The target was a putative pre-16S rRNA nuclease.

Target sequence: MIPTTLAIDFGTVRIGLAVSRATLADPLEIIPNDETVFTRIKKILSEENIEQIVVGLSEQEMAEKSRGFAAELAKHTDLPIFFTDETLSSKTVHEKLQTAKKSKRSGHIDHFAAAEFLQQWIDNQEAGV

Starting antibody Fv, numbered sequentially along each chain: VH: EVQLVQSGAEVKKPGESLKISCKGSGYKSTGGYLGWVRQMPGKGLEWMGLIRPRDSNTEYSPSFQGQVTISADKSITTAYLQWSSLKASDTAMYYCARVKIGTVGGTISWGQGTLVTVSS VL: DIVMTQTPLSSPVTLGQPASISCRSSQSLYKEFYGDQLSWLQQRPGQPPRLLIYEASTRASGVPDRFSGSGAGTDFTLKISRVEAEDVGVYYCMQILQLPLTFGGGTKVEIK

The predicted pose of the binder on its target:
């Protein structure tokens, strides 16, 4: 059984969050990446009874910023923090948006991106990796 | 705050059995392993083994395999170290440790130690 | 098993002077995205070990900034910029890259 997981799609302005409780990942919310970000995440970790964290790694410079964010987050929580590659997840989210209603496509999608790479990460864990 | 509280010091004779404990608090068990470290008098630190939260399986350093038993309660909040028949060479300080392995910010936290003295 | 080699075995230091401790691993401790899986521990006389540095260079909470860690791959260094009386003890490097976990042999830091 995979522990309850919070997925974090890091961005310099906004952070997308998703949660899973077993085999299914769901978008949770988008929060601002400002001085309150770790306080907000700590509150979510408690309220959602999170047991582990997965941070998505994008490409190049943003991957380094995501790694830096995760390192700082590790000072605010004792929960294990893992990385996963989100580059294929971003393409999948874009494809899903092409079929979604117009109102969804006009909003921010960070939490949907988090849910997509969380789902892929969960599926790989269930396959025995 | 992570806290690891170990059972008290023991004075035993060769051939006796012993089970010492380590109770952890201040963390969720999903990402941490509880393990044991031996420090013989005047010597360095030696990793003995750990117990994994996901499957409760133990992993021993080769020199300790078959020499001791590491176990835990179901929640992996209390770990145990057991000897079926103590030897004088088991005289040492035993530390319990919680280790975060394979994660960002992988760290180790330590218990206060349990002194085990085995003498005739 | 990953072998951790510390030098020197003993480092007597005049109070207020710097100390430098070397640790070498038998294979790289670098793990992609997670950094170098090397920790430094301090054990004061009669006390349990205490975490000083993790991921080669990150100070643990409450550790004074006179302690710094550096290095990568297989070569790592712990520096104490100005040794204080409370810094007396034995220092260990430790790898947490793979099981079994392994320690360096220790370096005793003492005044004079």
């Amino acid at each position: 059984m995979i522990p309850t997981t919070l997925a974090i799609d890091f961005g310099t302005v906004r952070i997308g969050l998703a949660v899973s409780r077993a085999t299914l990942a769901d978008p949770l919310e988008i929060i601002p990446n400002d001085e309150t970000v770790f306080t907000r995440i700590k509150k979510i970790l408690s309220e959602e009874n999170i047991e582990q964290i997965v941070v998505g790694l994008s490409e190049q410079e943003m991957a380094e910023k995501s790694r830096g964010f995760a390192a700082e987050l590790a000072k605010h929580t004792d929960l294990p923090i893992f990385f996963t590659d989100e580059t294929l997840s971003s393409k999948t989210v874009h494809e899903k948006l092409q079929t979604a209603k117009k109102s969804k496509r006009s909003g921010h999608i960070d939490h949907f991106a988090a849910a997509e790479f969380l789902q892929q990460w969960i599926d790989n864990q269930e396959a025995g990796v | 705050e992570v806290q690891l509280v170990q059972s008290g010091a023991e004075v035993k004779k060769p051939g006796e059995s012993l089970k010492i404990s380590c109770k952890g608090s201040g963390y969720k068990s999903t990402g941490g392993y509880l393990g044991w470290v031996r420090q013989m008098p005047g010597k360095g630190l030696e990793w003995m083994g750990l117990i994994r939260p996901r499957d409760s399986n133990t992993e021993y350093s080769p020199s300790f395999q078959g020499q001791v038993t590491i176990s835990a309660d179901k929640s992996i909040t209390t770990a145990y170290l057991q000897w079926s028949s103590l030897k004088a060479s088991d005289t040492a300080m035993y530390y319990c440790a919680r280790v975060k392995i394979g994660t960002v910010g992988g760290t180790i936290s330590w218990g206060q130690g349990t002194l085990v003295t085995v003498s005739s | 098993d990953i072998v951790m080699t510390q030098t020197p075995l003993s480092s007597p230091v005049t109070l207020g002077q710097p100390a430098s401790i070397s640790c070498r691993s038998s294979q790289s401790l670098y793990k992609e995205f997670y950094g170098d899986q090397l920790s430094w521990l301090q054990q004061r006389p009669g006390q349990p070990p205490r975490l000083l540095i993790y991921e080669a260079s990150t100070r643990a909470s409450g550790v004074p900034d006179r302690f710094s860690g550096s290095g990568a791959g297989t070569d790592f260094t712990l520096k104490i910029s100005r040794v204080e009386a409370e810094d007396v003890g034995v220092y260990y490097c430790m790898q947490i890259l793979q099981l079994p976990l392994t320690f360096g042999g220790g370096t005793k830091v003492e005044i004079k």

All structures and binding outcomes described here were computed, with no affinity measurements behind them.

## VH V104T

V104, in CDR-H3, lay against target A70, I81 and F83 and shared a backbone hydrogen bond with I81. With threonine in its place, the modelled interface deteriorated sharply, and no reliable pose emerged. Threonine has nearly the shape of valine, so the likely cost was placing a hydroxyl among nonpolar side chains.

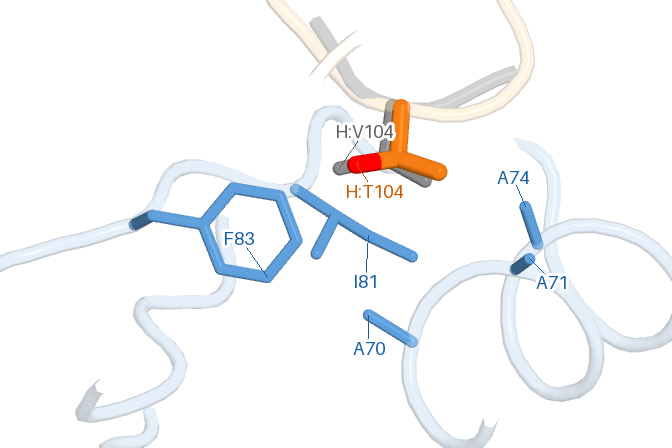
VH V104T overlaid on the starting pose, with the old side chain gray, the new one orange, and target A70, A71, A74, I81 and F83 blue. The close-ups each come from a single predicted structure, whose polar contacts are dashed; the description keeps to bonds found in a majority of the models.

## VL F33D

In CDR-L1, the ring of F33 rested on target L57 and F83. Substitution by aspartate was predicted to improve binding, and this variant replaced the starting design as the baseline. D33 kept both contacts and added a salt bridge to target R67, although VH T30 lost its packing against target E51. The charge pair probably outweighed the loss of aromatic surface.

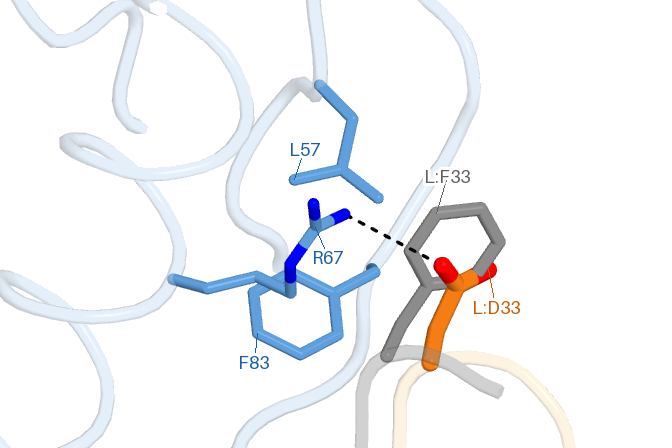
VL F33D with target L57, R67 and F83.

## VL D33G

Glycine removed the side chain that touched target L57 and F83 and paired with R67. By the model, this variant was far less likely to bind, and D33 stayed. The complex could not be placed with confidence, plausibly because packing and charge pairing disappeared together.

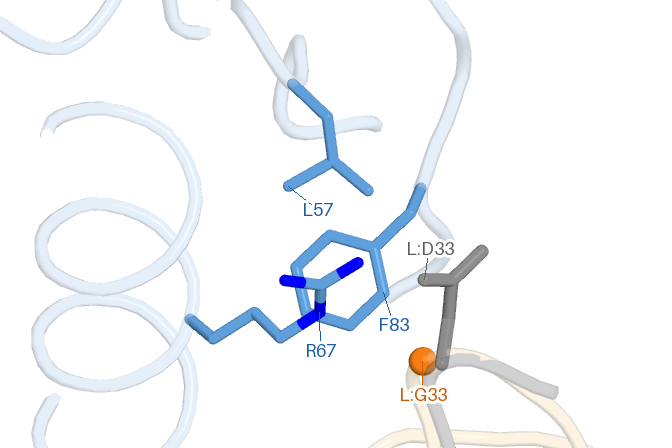
VL D33G beside target L57, R67 and F83.

## VH V104K

Lysine replaced the valine that contacted target A70, I81 and F83. The modelled interaction got stronger, and K104 joined D33 in the baseline. It preserved those contacts and the backbone hydrogen bond to I81 while also reaching target A71, and VL D33 gained packing against target R67. Lysine made no salt bridge, so its long hydrocarbon stem probably supplied the benefit, covering the nonpolar patch while leaving the charged tip free to meet water.

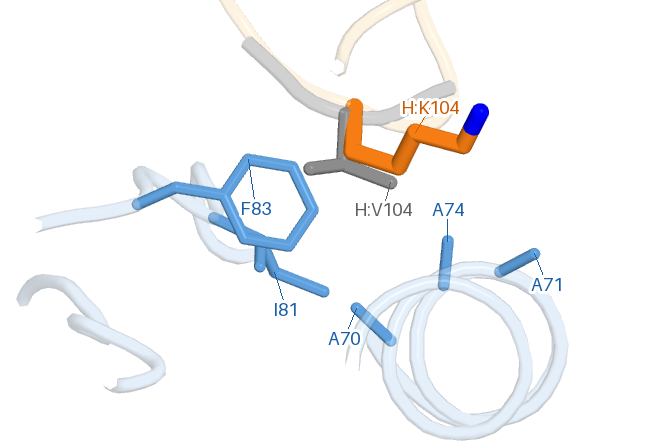
VH V104K among target A70, A71, A74, I81 and F83.

## VH T30F

T30, in CDR-H1, touched target P3 and hydrogen-bonded to the backbone of E51. The predicted effect of phenylalanine was strongly negative, leaving the baseline unchanged. No dependable pose was found. The ring may have been too bulky for this spot, and it offered no hydroxyl for hydrogen bonding.

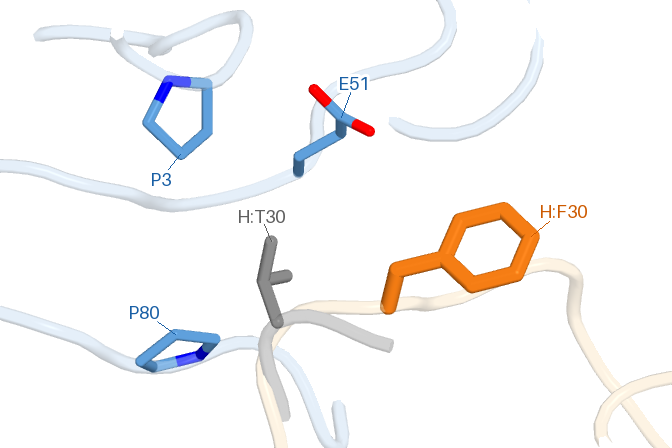
VH T30F near target P3, E51 and P80.

## VH K104G

This substitution stripped away the side chain lying across target A70, A71, I81 and F83. It was predicted to impair binding severely, and K104 was retained. The variant had no well-defined binding geometry. Glycine can still form backbone hydrogen bonds, which suggested that side-chain packing or loop stiffness was also needed here.

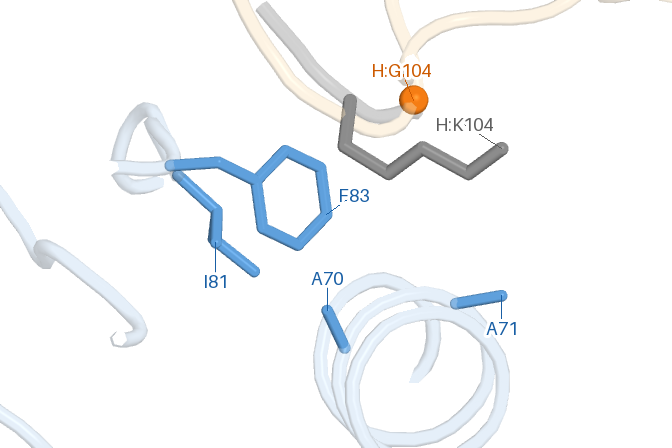
VH K104G with target A70, A71, I81 and F83.

## VL D33G alongside VH K104

Glycine again replaced D33, which now packed against target R67 as well as L57 and F83, besides forming its salt bridge. The modelled interaction became much weaker, and the aspartate was kept. Once more there was no trustworthy pose, so VH K104 apparently could not compensate for the missing VL side chain.

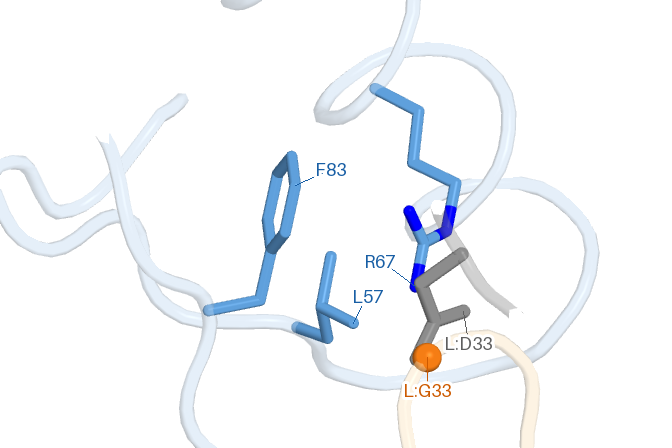
VL D33G shown against target L57, R67 and F83.

## VH R98I

At the base of CDR-H3, R98 formed a salt bridge with target D78. Isoleucine made the antibody much less likely to bind, by the model, and was not carried forward. No convincing complex resulted. A short, branched hydrocarbon cannot pair with a carboxylate, and losing that pairing was the simplest explanation.

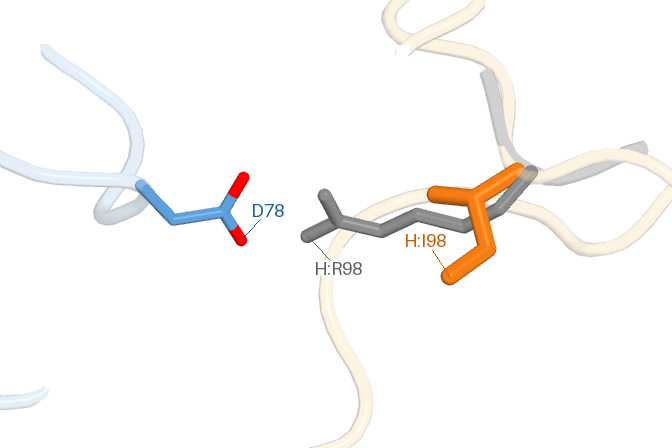
VH R98I overlaid on the baseline pose, with target D78.

## VH K100Y

K100, also in CDR-H3, lay against target D78 and hydrogen-bonded to its backbone. Tyrosine caused the modelled interface to deteriorate greatly, so lysine remained. The new contacts could not be assigned reliably. A rigid, neutral ring probably suited this acidic loop less well than a flexible chain ending in a positive charge.

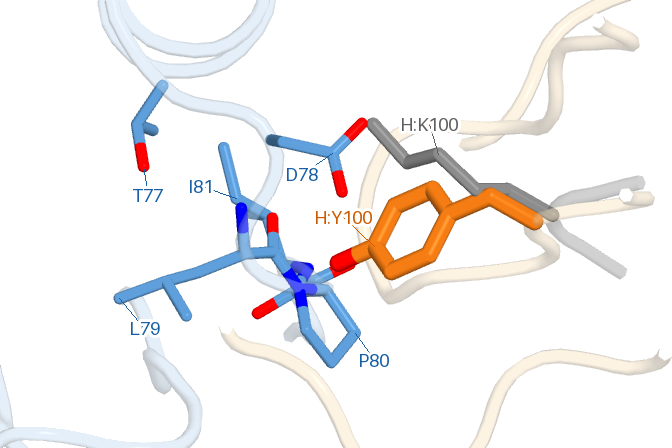
VH K100Y placed on the baseline pose, with target T77, D78, L79, P80 and I81.

## VH K100T

Threonine offered a small polar replacement for the same lysine beside target D78. Its predicted effect was strongly negative, and the baseline stood. This variant also lacked a credible pose. Since both a large and a small neutral residue fared badly, lysine's reach and charge seemed a better explanation than crowding alone.

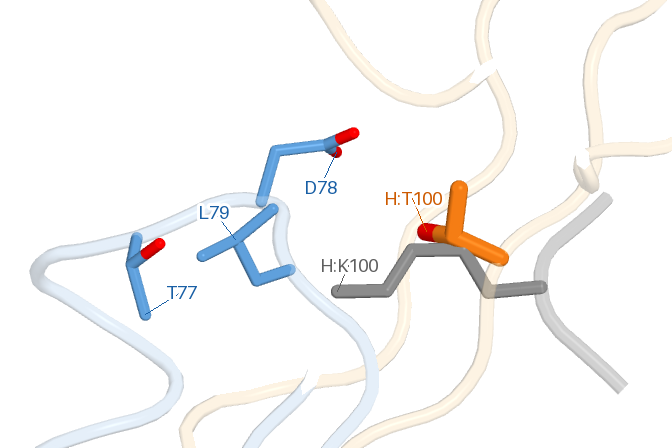
VH K100T placed on the baseline pose, with target T77, D78 and L79.

## VH K104N

Asparagine replaced the lysine spanning target A70, A71, I81 and F83. The modelled interaction weakened greatly, and the substitution was dropped. The binding geometry was left uncertain. Like threonine, asparagine carries polar atoms close to the backbone, where valine and lysine both present hydrocarbon, which this patch appeared to prefer.

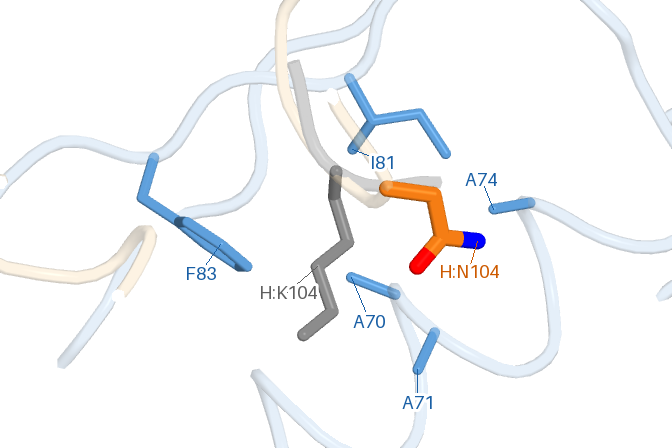
VH K104N among target A70, A71, A74, I81 and F83.

## VH G31Y

G31, in CDR-H1, only grazed target P80. With tyrosine there, the modelled interface improved, and the variant became the baseline. Y31 packed against target P80 and F82, and VH Y27 gained contact with target D78. In exchange, VH K28 lost its contact with target L79, and VH T30 lost both its contact with target P3 and its hydrogen bond to E51. Aromatic rings pack well against proline and phenylalanine, which probably more than repaid these losses.

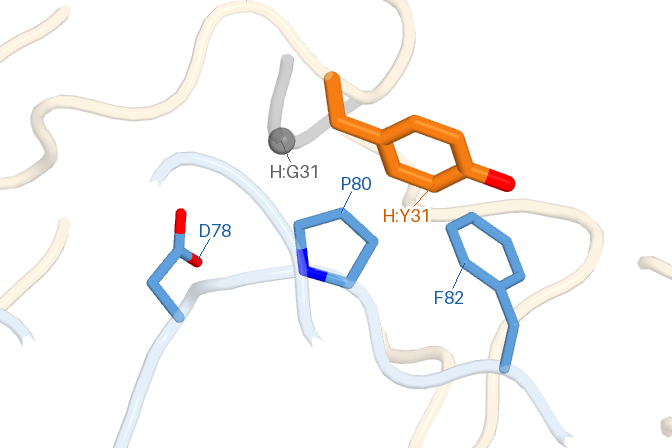
VH G31Y with target D78, P80 and F82.

## VL D33E

Glutamate lengthened the acidic side chain that touched target L57, R67 and F83 and paired with R67. The substitution was predicted to impair binding, though less severely than glycine had, and D33 was kept. E33 made the same contacts, including the salt bridge, so these did not explain the difference. Its extra methylene may have made the fit less comfortable.

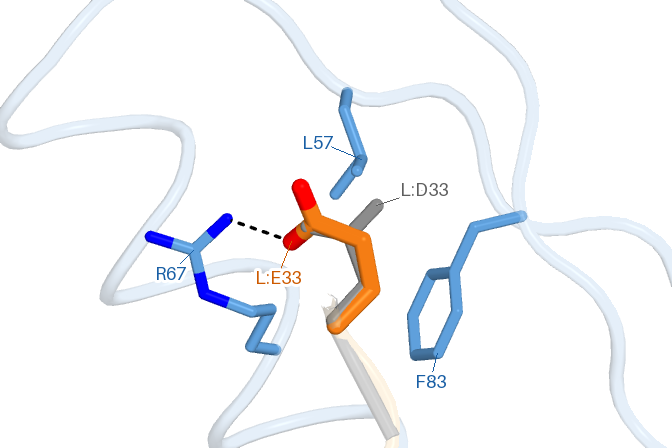
VL D33E beside target L57, R67 and F83.

## VH G105L

In CDR-H3, G105 made only glancing contact with target A74. Leucine left the antibody far less likely to bind, by the model, and glycine stayed. No reliable pose was obtained. There may have been too little room beside the target helix, or the loop may have needed a backbone conformation that favors glycine.

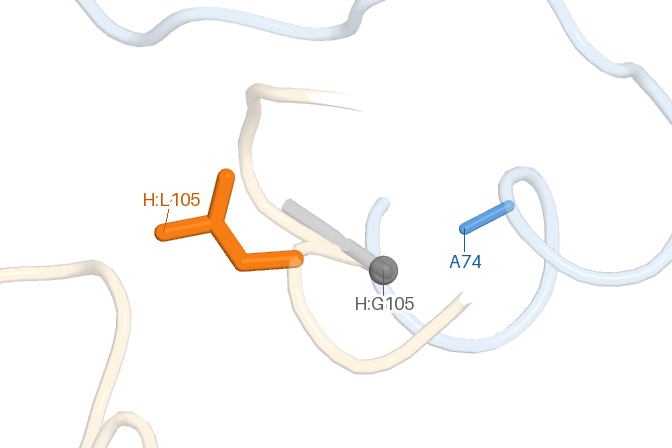
VH G105L overlaid on the baseline pose, with target A74.

## What the predictions favored

The best design carried VH G31Y + VH V104K + VL F33D. By the model, it was far more likely to bind than the starting antibody, and its interface was predicted with confidence.

Final sequence: VH: EVQLVQSGAEVKKPGESLKISCKGSGYKSTYGYLGWVRQMPGKGLEWMGLIRPRDSNTEYSPSFQGQVTISADKSITTAYLQWSSLKASDTAMYYCARVKIGTKGGTISWGQGTLVTVSS VL: DIVMTQTPLSSPVTLGQPASISCRSSQSLYKEDYGDQLSWLQQRPGQPPRLLIYEASTRASGVPDRFSGSGAGTDFTLKISRVEAEDVGVYYCMQILQLPLTFGGGTKVEIK

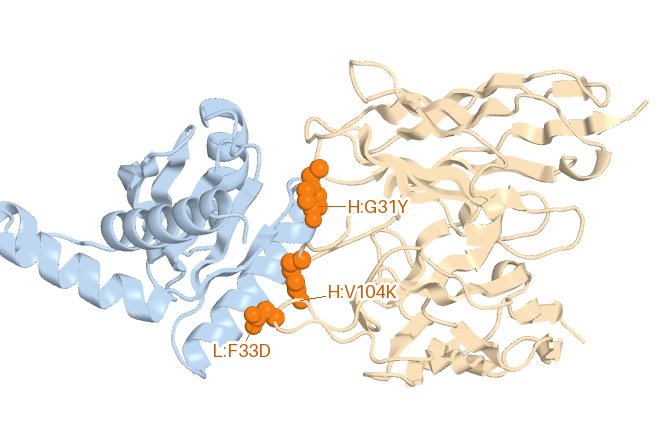
The whole final complex, with the target pale blue, the antibody pale orange and the side chains that differ from the start as orange spheres.

The predictions favored a binder that followed the target from D78 to F83, combining backbone hydrogen bonds with nonpolar packing. VH T103 and K104 bonded to the backbone of target I81, and VL Y34 to that of target F83. Aromatic rings at VH 31 and VL 34 together covered target P80, F82 and F83. VH 104 was best served by a side chain with hydrocarbon near the backbone, lysine ranking above valine.

Complementary charges flanked this core. VH R98 and K100 both formed salt bridges with target D78 in the final model, while target R67 was best matched by aspartate at VL 33, ahead of the longer glutamate. The predictions argued against neutral replacements at VH 98 and 100, glycine at VL 33, and glycine or short polar residues at VH 104. Added bulk was favored at VH 31, but phenylalanine at VH 30 and leucine at VH 105 were substitutions to avoid.